Student: The target is an MmcQ/YjbR family DNA-binding protein from Rhodospirillales: MCLIIPFPVTRFTPGDVACWSRLAEDKVRRGLWQPHRRVSSRDNDSFLVSFPDAERPVFKFERDRSGTYRLSFNDRRGWHPIGVGATAEECLAVWDQPRRRDAAAS

The starting binder is a nanobody: QVQLVESGGGMVQPGGSLRLSCAASGFTFSLYAMSWVRRAPGKGPEWVSTIGPSGGTTNYADSVKGRFTISRDNAKNTLYLQMNSLKPEDTALYYCAALSLEDGIAHWGQGTQVTVSS

Here is the predicted structure of the unmutated complex.
Amino acid sequence: MCLIIPFPVTRFTPGDVACWSRLAEDKVRRGLWQPHRRVSSRDNDSFLVSFPDAERPVFKFERDRSGTYRLSFNDRRGWHPIGVGATAEECLAVWDQPRRRDAAAS
Amino acid sequence: QVQLVESGGGMVQPGGSLRLSCAASGFTFSLYAMSWVRRAPGKGPEWVSTIGPSGGTTNYADSVKGRFTISRDNAKNTLYLQMNSLKPEDTALYYCAALSLEDGIAHWGQGTQVTVSS
């Protein structure tokens, strides 16, 4: 007999949620993403993102039981990892944004 | 129209090296994180490496760390993968992807074949 408590155990820390929410809330507010969705299971905690006209999620940011963070992209071939990290910040750092260069005065 | 065109694949003996290129056009390359992904025959996609938009941040799968180096030249709109100490397990179709969480855009190349065999 296995005495397992199957309650969903949130894998994301409050800091992880804050890190993700800062990016996601801006994208949703600007109409670039549908409101994002969180899915938690025994082995995984994830945020799913869909574009406005898409039925299927296209991005997934997740943390597994081992504490590994992954960022993945979904297309017709399935989910493809595009980033890995030991923290949410490290995993998402591949999206370092050079927006200041594009918006800066010459 | 967006294009990503991979090149530099070929046949090489174990222990050899190859340099892959991914030439980009039709979008502002410097705003996108870039990834290399590979797919061996009959297998699912395997992430290889990602580089941030500015080139300052890189990530590698454990299976390629120390052997592969991802880089980009934003002035030339080109992504690179230097592959050293190649093994038969590295045999796959290698393709690049351009992804932006801020813009919500994803683009894929068609791939270039790398074959490592004696």

Where do they meet?

Tutor: Numbering each chain sequentially, binder framework residue Trp47 lies against the target strand from Pro81 to Val84. CDR2 meets target Ile82, Ala93 and Val94, while CDR3 reaches the target's aromatic Phe59, Phe73 and Trp95 and basic Lys27 and Arg30. None of these binders has been made or tested; structures and outcomes alike are predictions.

Student: The first step is I51Y, S100L and L101I. Ile51 grazes target Val94, and Ser100 target Phe59 and Trp95. Leu101 rests against target Phe59, Leu71 and Trp95, its backbone hydrogen-bonding to Trp33. Would this variant lose grip?

Tutor: Yes, its predicted grip loosens greatly, and no reliable pose emerges. Isoleucine's earlier branching may fit the aromatic patch poorly, but no swap is isolated. The start remains the template, our best design so far.

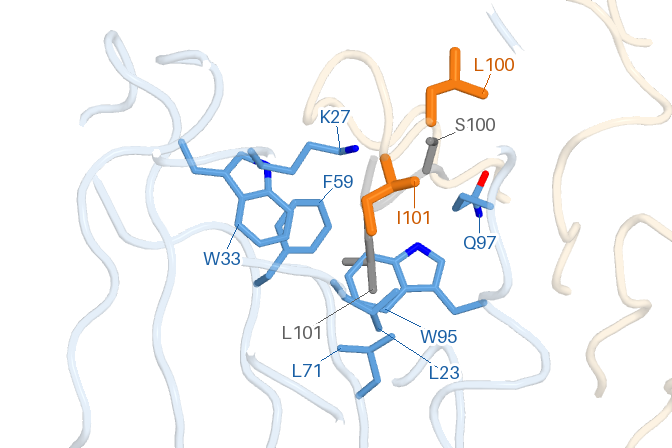
L101I and S100L near target Trp33, Phe59 and Trp95, with old side chains gray, new ones orange and target residues blue. These views use one predicted model apiece and draw its polar contacts as dashes; the text follows the consensus of the predictions, so the two can differ.

Student: Next come G52S, T57N and D103T. Gly52 brushes target Val94, Thr57 contacts target Ala93 and Val94, and Asp103 has no steady partner. Would the complex be more or less stable?

Tutor: More stable, as modelled, so this becomes the template. Ser52 meets target Val94, Asn57 hydrogen-bonds to target Ala93's backbone, and both bond to target Asp96. Thr103 skims target Phe51, while binder Leu99 leaves target Trp95. The added hydrogen bonds plausibly help.

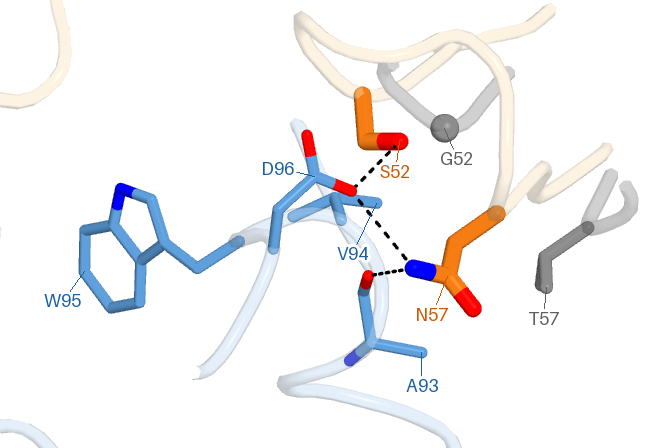
T57N and G52S beside target Ala93, Val94 and Asp96.

Student: Ala33 now lacks a steady contact, and Pro53 grazes target Val94 and Asp96. Do A33V and P53A make a weaker binder?

Tutor: No, a stronger one by prediction, and both carry forward. Val33 only brushes target Val94 and Trp95, Ala53 holds nothing steadily, and binder Ser52 and Ser54 lose hydrogen bonds to target Asp96. The contacts don't explain the gain.

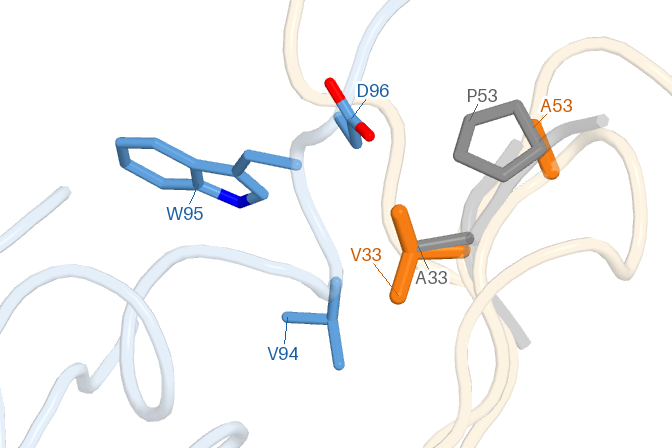
P53A and A33V near target Val94, Trp95 and Asp96.

Student: Asn59 hydrogen-bonds to target Val84's backbone, Glu102 salt-bridges target Arg30 and touches Leu32, and Gly104 skims target Phe51, Val58 and Phe59. Do N59M, E102Y and G104V reduce binding?

Tutor: Yes, computed binding falls sharply. Met59 meets target Cys91, Tyr102 hydrogen-bonds to target Asp102, and Val104 presses against target Phe51 and Val58. These apparently cannot replace the backbone bond and charge pair.

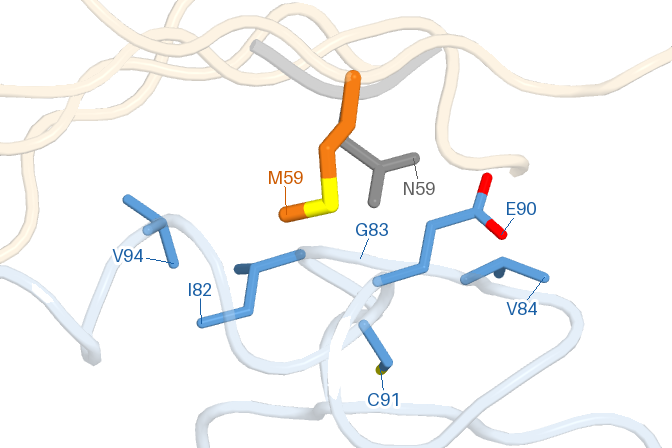
N59M beside target Val84 and Cys91.

Student: Take V33A, S52F, N57R and T103D. Val33 grazes target Val94 and Trp95, Ser52 contacts target Val94, Asn57 bonds to target Ala93 and Asp96, and Thr103 brushes target Phe51. True or false: this binds less well than the template.

Tutor: True, far less well in the prediction, with no dependable pose. Two swaps merely restore starting residues, so I suspect bulky Phe52 and Arg57 crowd the interface.

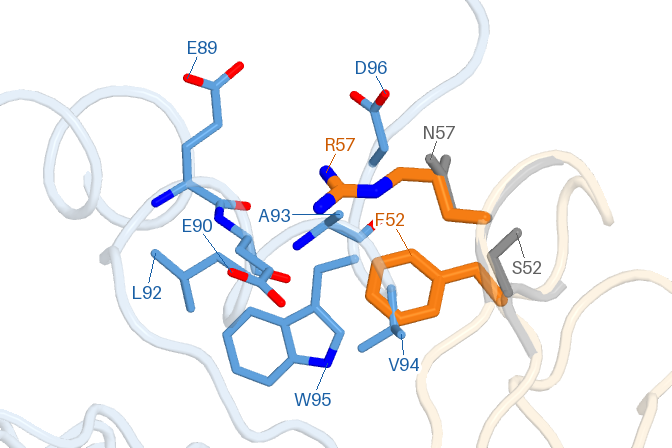
N57R and S52F laid onto the earlier design's pose, near target Ala93, Val94 and Asp96.

Student: Asn57 still holds target Ala93 and Asp96, and Ala106 touches target Phe73. Would N57S with A106Y loosen the grip?

Tutor: Yes, the modelled grip loosens. Ser57 touches target Ala93 and Val94 without hydrogen bonds, perhaps being too short. Tyr106 finds no steady partner, and binder Trp108 loses its bond to target Asp75, so either swap could contribute.

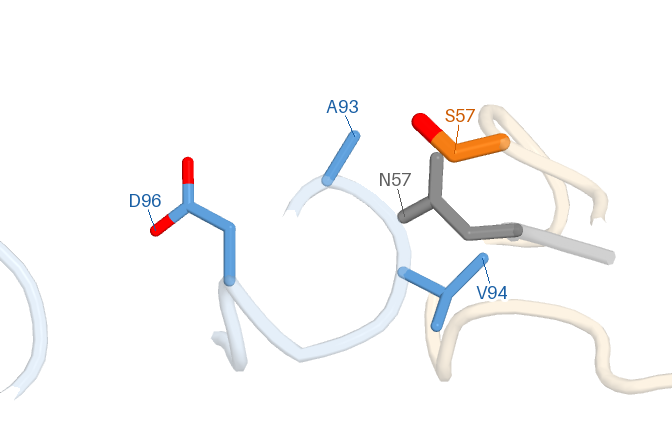
N57S beside target Ala93, Val94 and Asp96.

Student: Leu99 sits against target Phe59, Phe73 and Ile82, and Glu102 against target Arg30 and Leu32. With L99V and E102V, is the complex more or less stable?

Tutor: Less stable, by prediction. The shorter Val99 keeps both phenylalanines but misses target Ile82, and Val102 only skims its neighbors. Lost reach and the lost salt bridge are both likely costs.

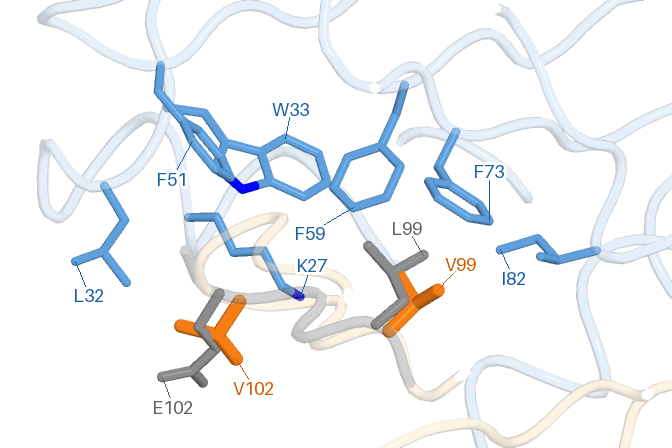
E102V and L99V among target Leu32, Phe59, Phe73 and Ile82.

Student: Now V33M, T50W, L99Y and S100Y. Thr50 hydrogen-bonds to target Ile82's backbone and touches Ile82 and Val94. Leu99 has those same three partners, Val33 grazes target Val94 and Trp95, and Ser100 target Phe59. Is this a weaker binder?

Tutor: Yes, predicted to be much weaker. Trp50 keeps threonine's contacts, but Tyr99 retains only target Phe73, the pose shifts, and binder Leu101 loses its bond to target Trp33. Four enlargements probably overfill the interface.

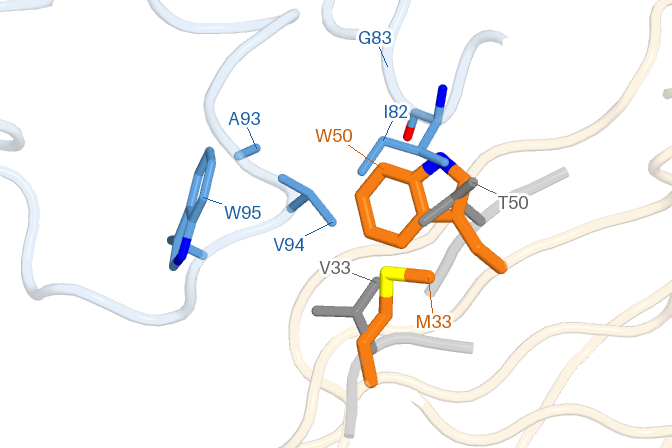
T50W and V33M near target Ile82, Val94 and Trp95.

Student: This step is L31D, S100N, I105T and A106Y. Leu31 and Ile105 lack steady partners, Ser100 brushes target Phe59, and Ala106 contacts target Phe73. Does it reduce binding?

Tutor: No, predicted binding increases, making this the template. Tyr106 lies against target Phe73 and Asp75, while the other three make little or no contact. Binder Trp47 gains a hydrogen bond to target Ile82's backbone, and binder Lys65 a salt bridge to target Glu90. Aromatic packing may help, but A106Y also appears in a losing step, so context seems to matter.

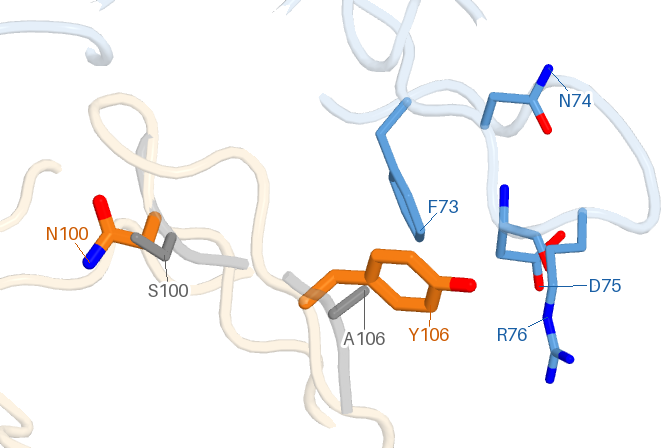
A106Y and S100N, with target Phe73 and Asp75.

Student: Ser54 has no steady contact, and Thr103 grazes target Phe51. True or false: with S54Q and T103F, binding falls short of the template's.

Tutor: True, far short as computed. Gln54 stays free, Phe103 only skims target Leu32 and Phe51, and binder Leu99 loses target Ile82. These small changes hardly explain such a drop.

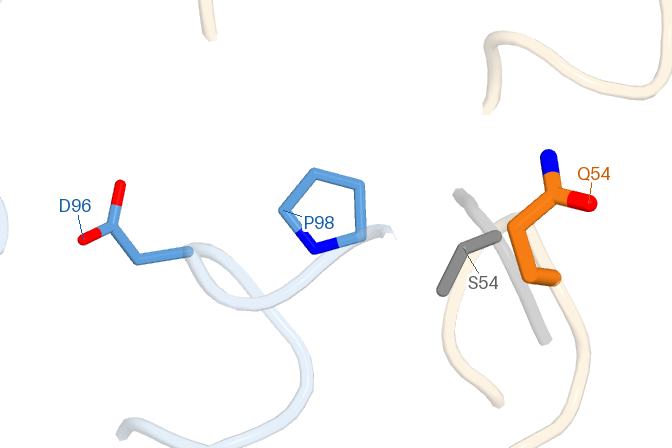
S54Q near target Asp96 and Pro98.

Student: Asp31 and Gly56 hold nothing steadily, and Val33 brushes target Val94. Would a D31H, V33E and G56R variant lose grip?

Tutor: Yes, its expected grip loosens greatly. Glu33 hydrogen-bonds to target Trp95 and Arg56 salt-bridges target Asp96, yet the pose moves and binder Trp47 loses its hydrogen bond. A charge beside hydrophobic residues may cost more in shed water than it earns.

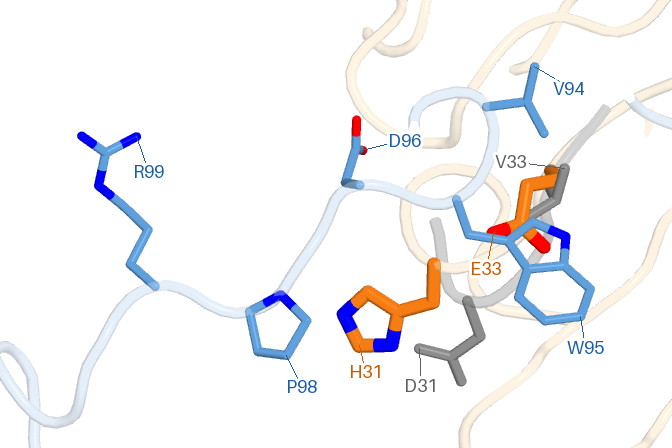
V33E and D31H near target Val94, Trp95 and Asp96.

Student: Consider S52N, S54K, N59R and E102G. Ser52 touches target Val94, Ser54 is free, Asn59 bonds to target Val84, and Glu102 now bridges target Lys27 and Arg30. More or less stable?

Tutor: Far less stable in the model, with no trustworthy pose. Removing an acid and adding two bases plausibly suits the target's basic patch badly, and arginine may not reproduce Asn59's bond.

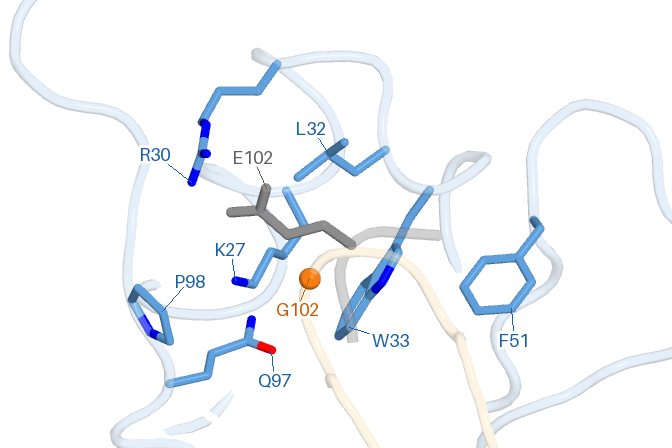
E102G near target Lys27, Arg30 and Leu32.

Student: Thr50 holds target Ile82 and Val94, Ala53 now touches target Pro98, and Asp31 and Gly56 lack partners. Do D31W, T50Y, A53K and G56M weaken the binder?

Tutor: Yes, predicted binding is much weaker. Tyr50 bonds to the backbone of target Glu90 and Val94 instead of Ile82, while Lys53 and Met56 merely graze target Asp96. The pose shifts and binder Ser52 and Asn57 leave target Val94, suggesting that bulk displaces CDR2.

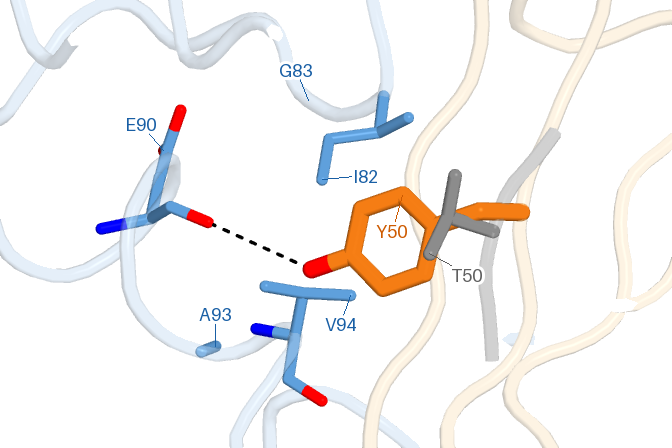
T50Y among target Ile82, Glu90 and Val94.

Student: With Asp31 free and Ala53 against target Pro98, do the reversions D31L and A53P reduce binding?

Tutor: Yes, modelled binding drops. Leu31 stays free, Pro53 only brushes target Val94 and Asp96, and binder Trp47 loses its hydrogen bond. Rigid proline may suit this loop less well, consistent with the earlier P53A step, though neither isolates it.

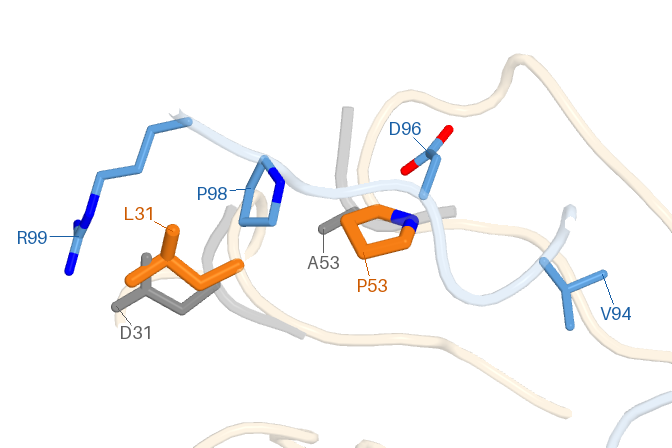
A53P and D31L near target Val94, Asp96 and Pro98.

Student: Take T50Y, N57M, N100W and Y106L. Thr50 bonds to target Ile82 and Asn57 to target Ala93, Asn100 skims target Phe59, and Tyr106 covers target Phe73 and Asp75. True or false: this no longer binds as well as the template.

Tutor: True, it is predicted to bind far less well, and no pose is convincing. Methionine's side chain cannot donate asparagine's hydrogen bond, and Tyr50 may again be too large.

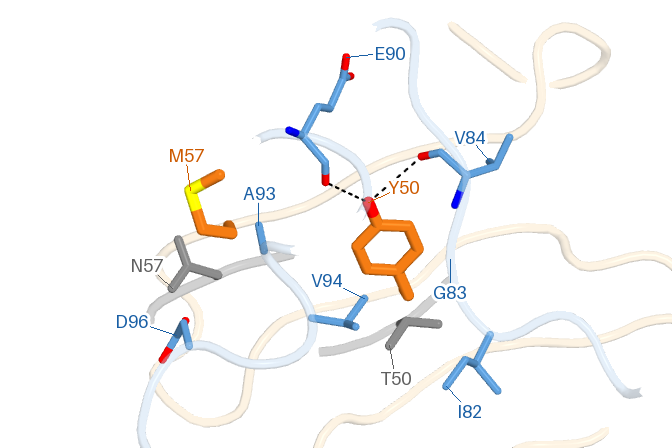
T50Y and N57M near target Ile82, Ala93 and Val94.

Student: Thr50 bonds to target Ile82 and touches Val94, and Thr103 grazes target Phe51. Would T50V with T103D lose grip?

Tutor: Yes, the computed grip loosens greatly. Val50 touches target Ile82 without a hydrogen bond, and Asp103 still grazes target Phe51. Binder Trp47's bond and Lys65's salt bridge also vanish. Valine resembles threonine in shape, which points to the missing hydroxyl, although Asp103 may share the blame.

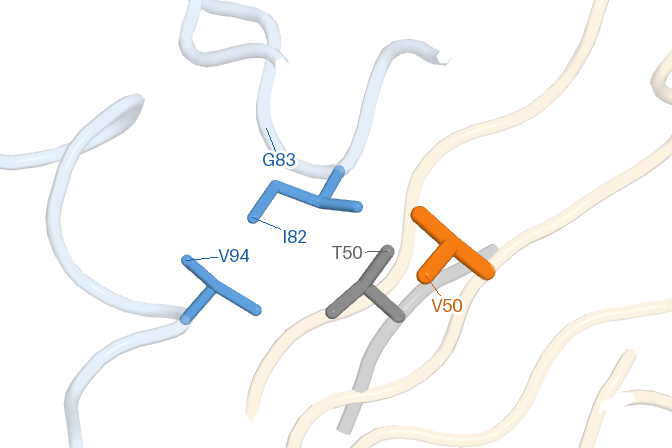
T50V beside target Ile82, Gly83 and Val94.

Student: Which design is best overall?

Tutor: The template carrying L31D, A33V, G52S, P53A, T57N, S100N, D103T, I105T and A106Y, predicted to bind far better than the start, with a confidently modelled interface: QVQLVESGGGMVQPGGSLRLSCAASGFTFSDYVMSWVRRAPGKGPEWVSTISASGGNTNYADSVKGRFTISRDNAKNTLYLQMNSLKPEDTALYYCAALNLETGTYHWGQGTQVTVSS

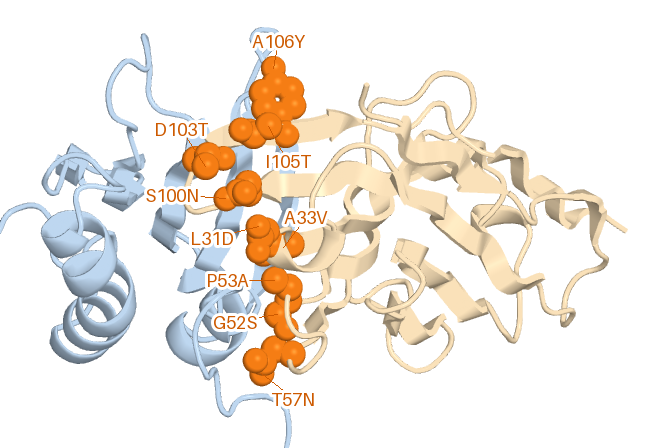
The final complex, with the target pale blue, the binder pale orange and side chains that differ from the start as orange spheres.

Student: What does this target want from a binder?

Tutor: The predictions favor compact polar side chains that bond to its backbone: binder Thr50, Asn57 and Asn59 to target Ile82, Ala93 and Val84, with small Ser52 and Ala53 alongside. They favor binder leucines at 99 and 101 on the hydrophobic patch, aromatic Trp47, Tyr106 and Trp108 along the target's strands, and matched charges, with binder Glu102 facing target Lys27 and Arg30, and binder Lys65 facing target Glu90. Since the swaps come in groups, individual roles remain inferences. The predictions disfavor bulk at binder positions 50, 52 and 57, removing the acid at 102, and trading hydrogen bonds to the backbone for packing alone.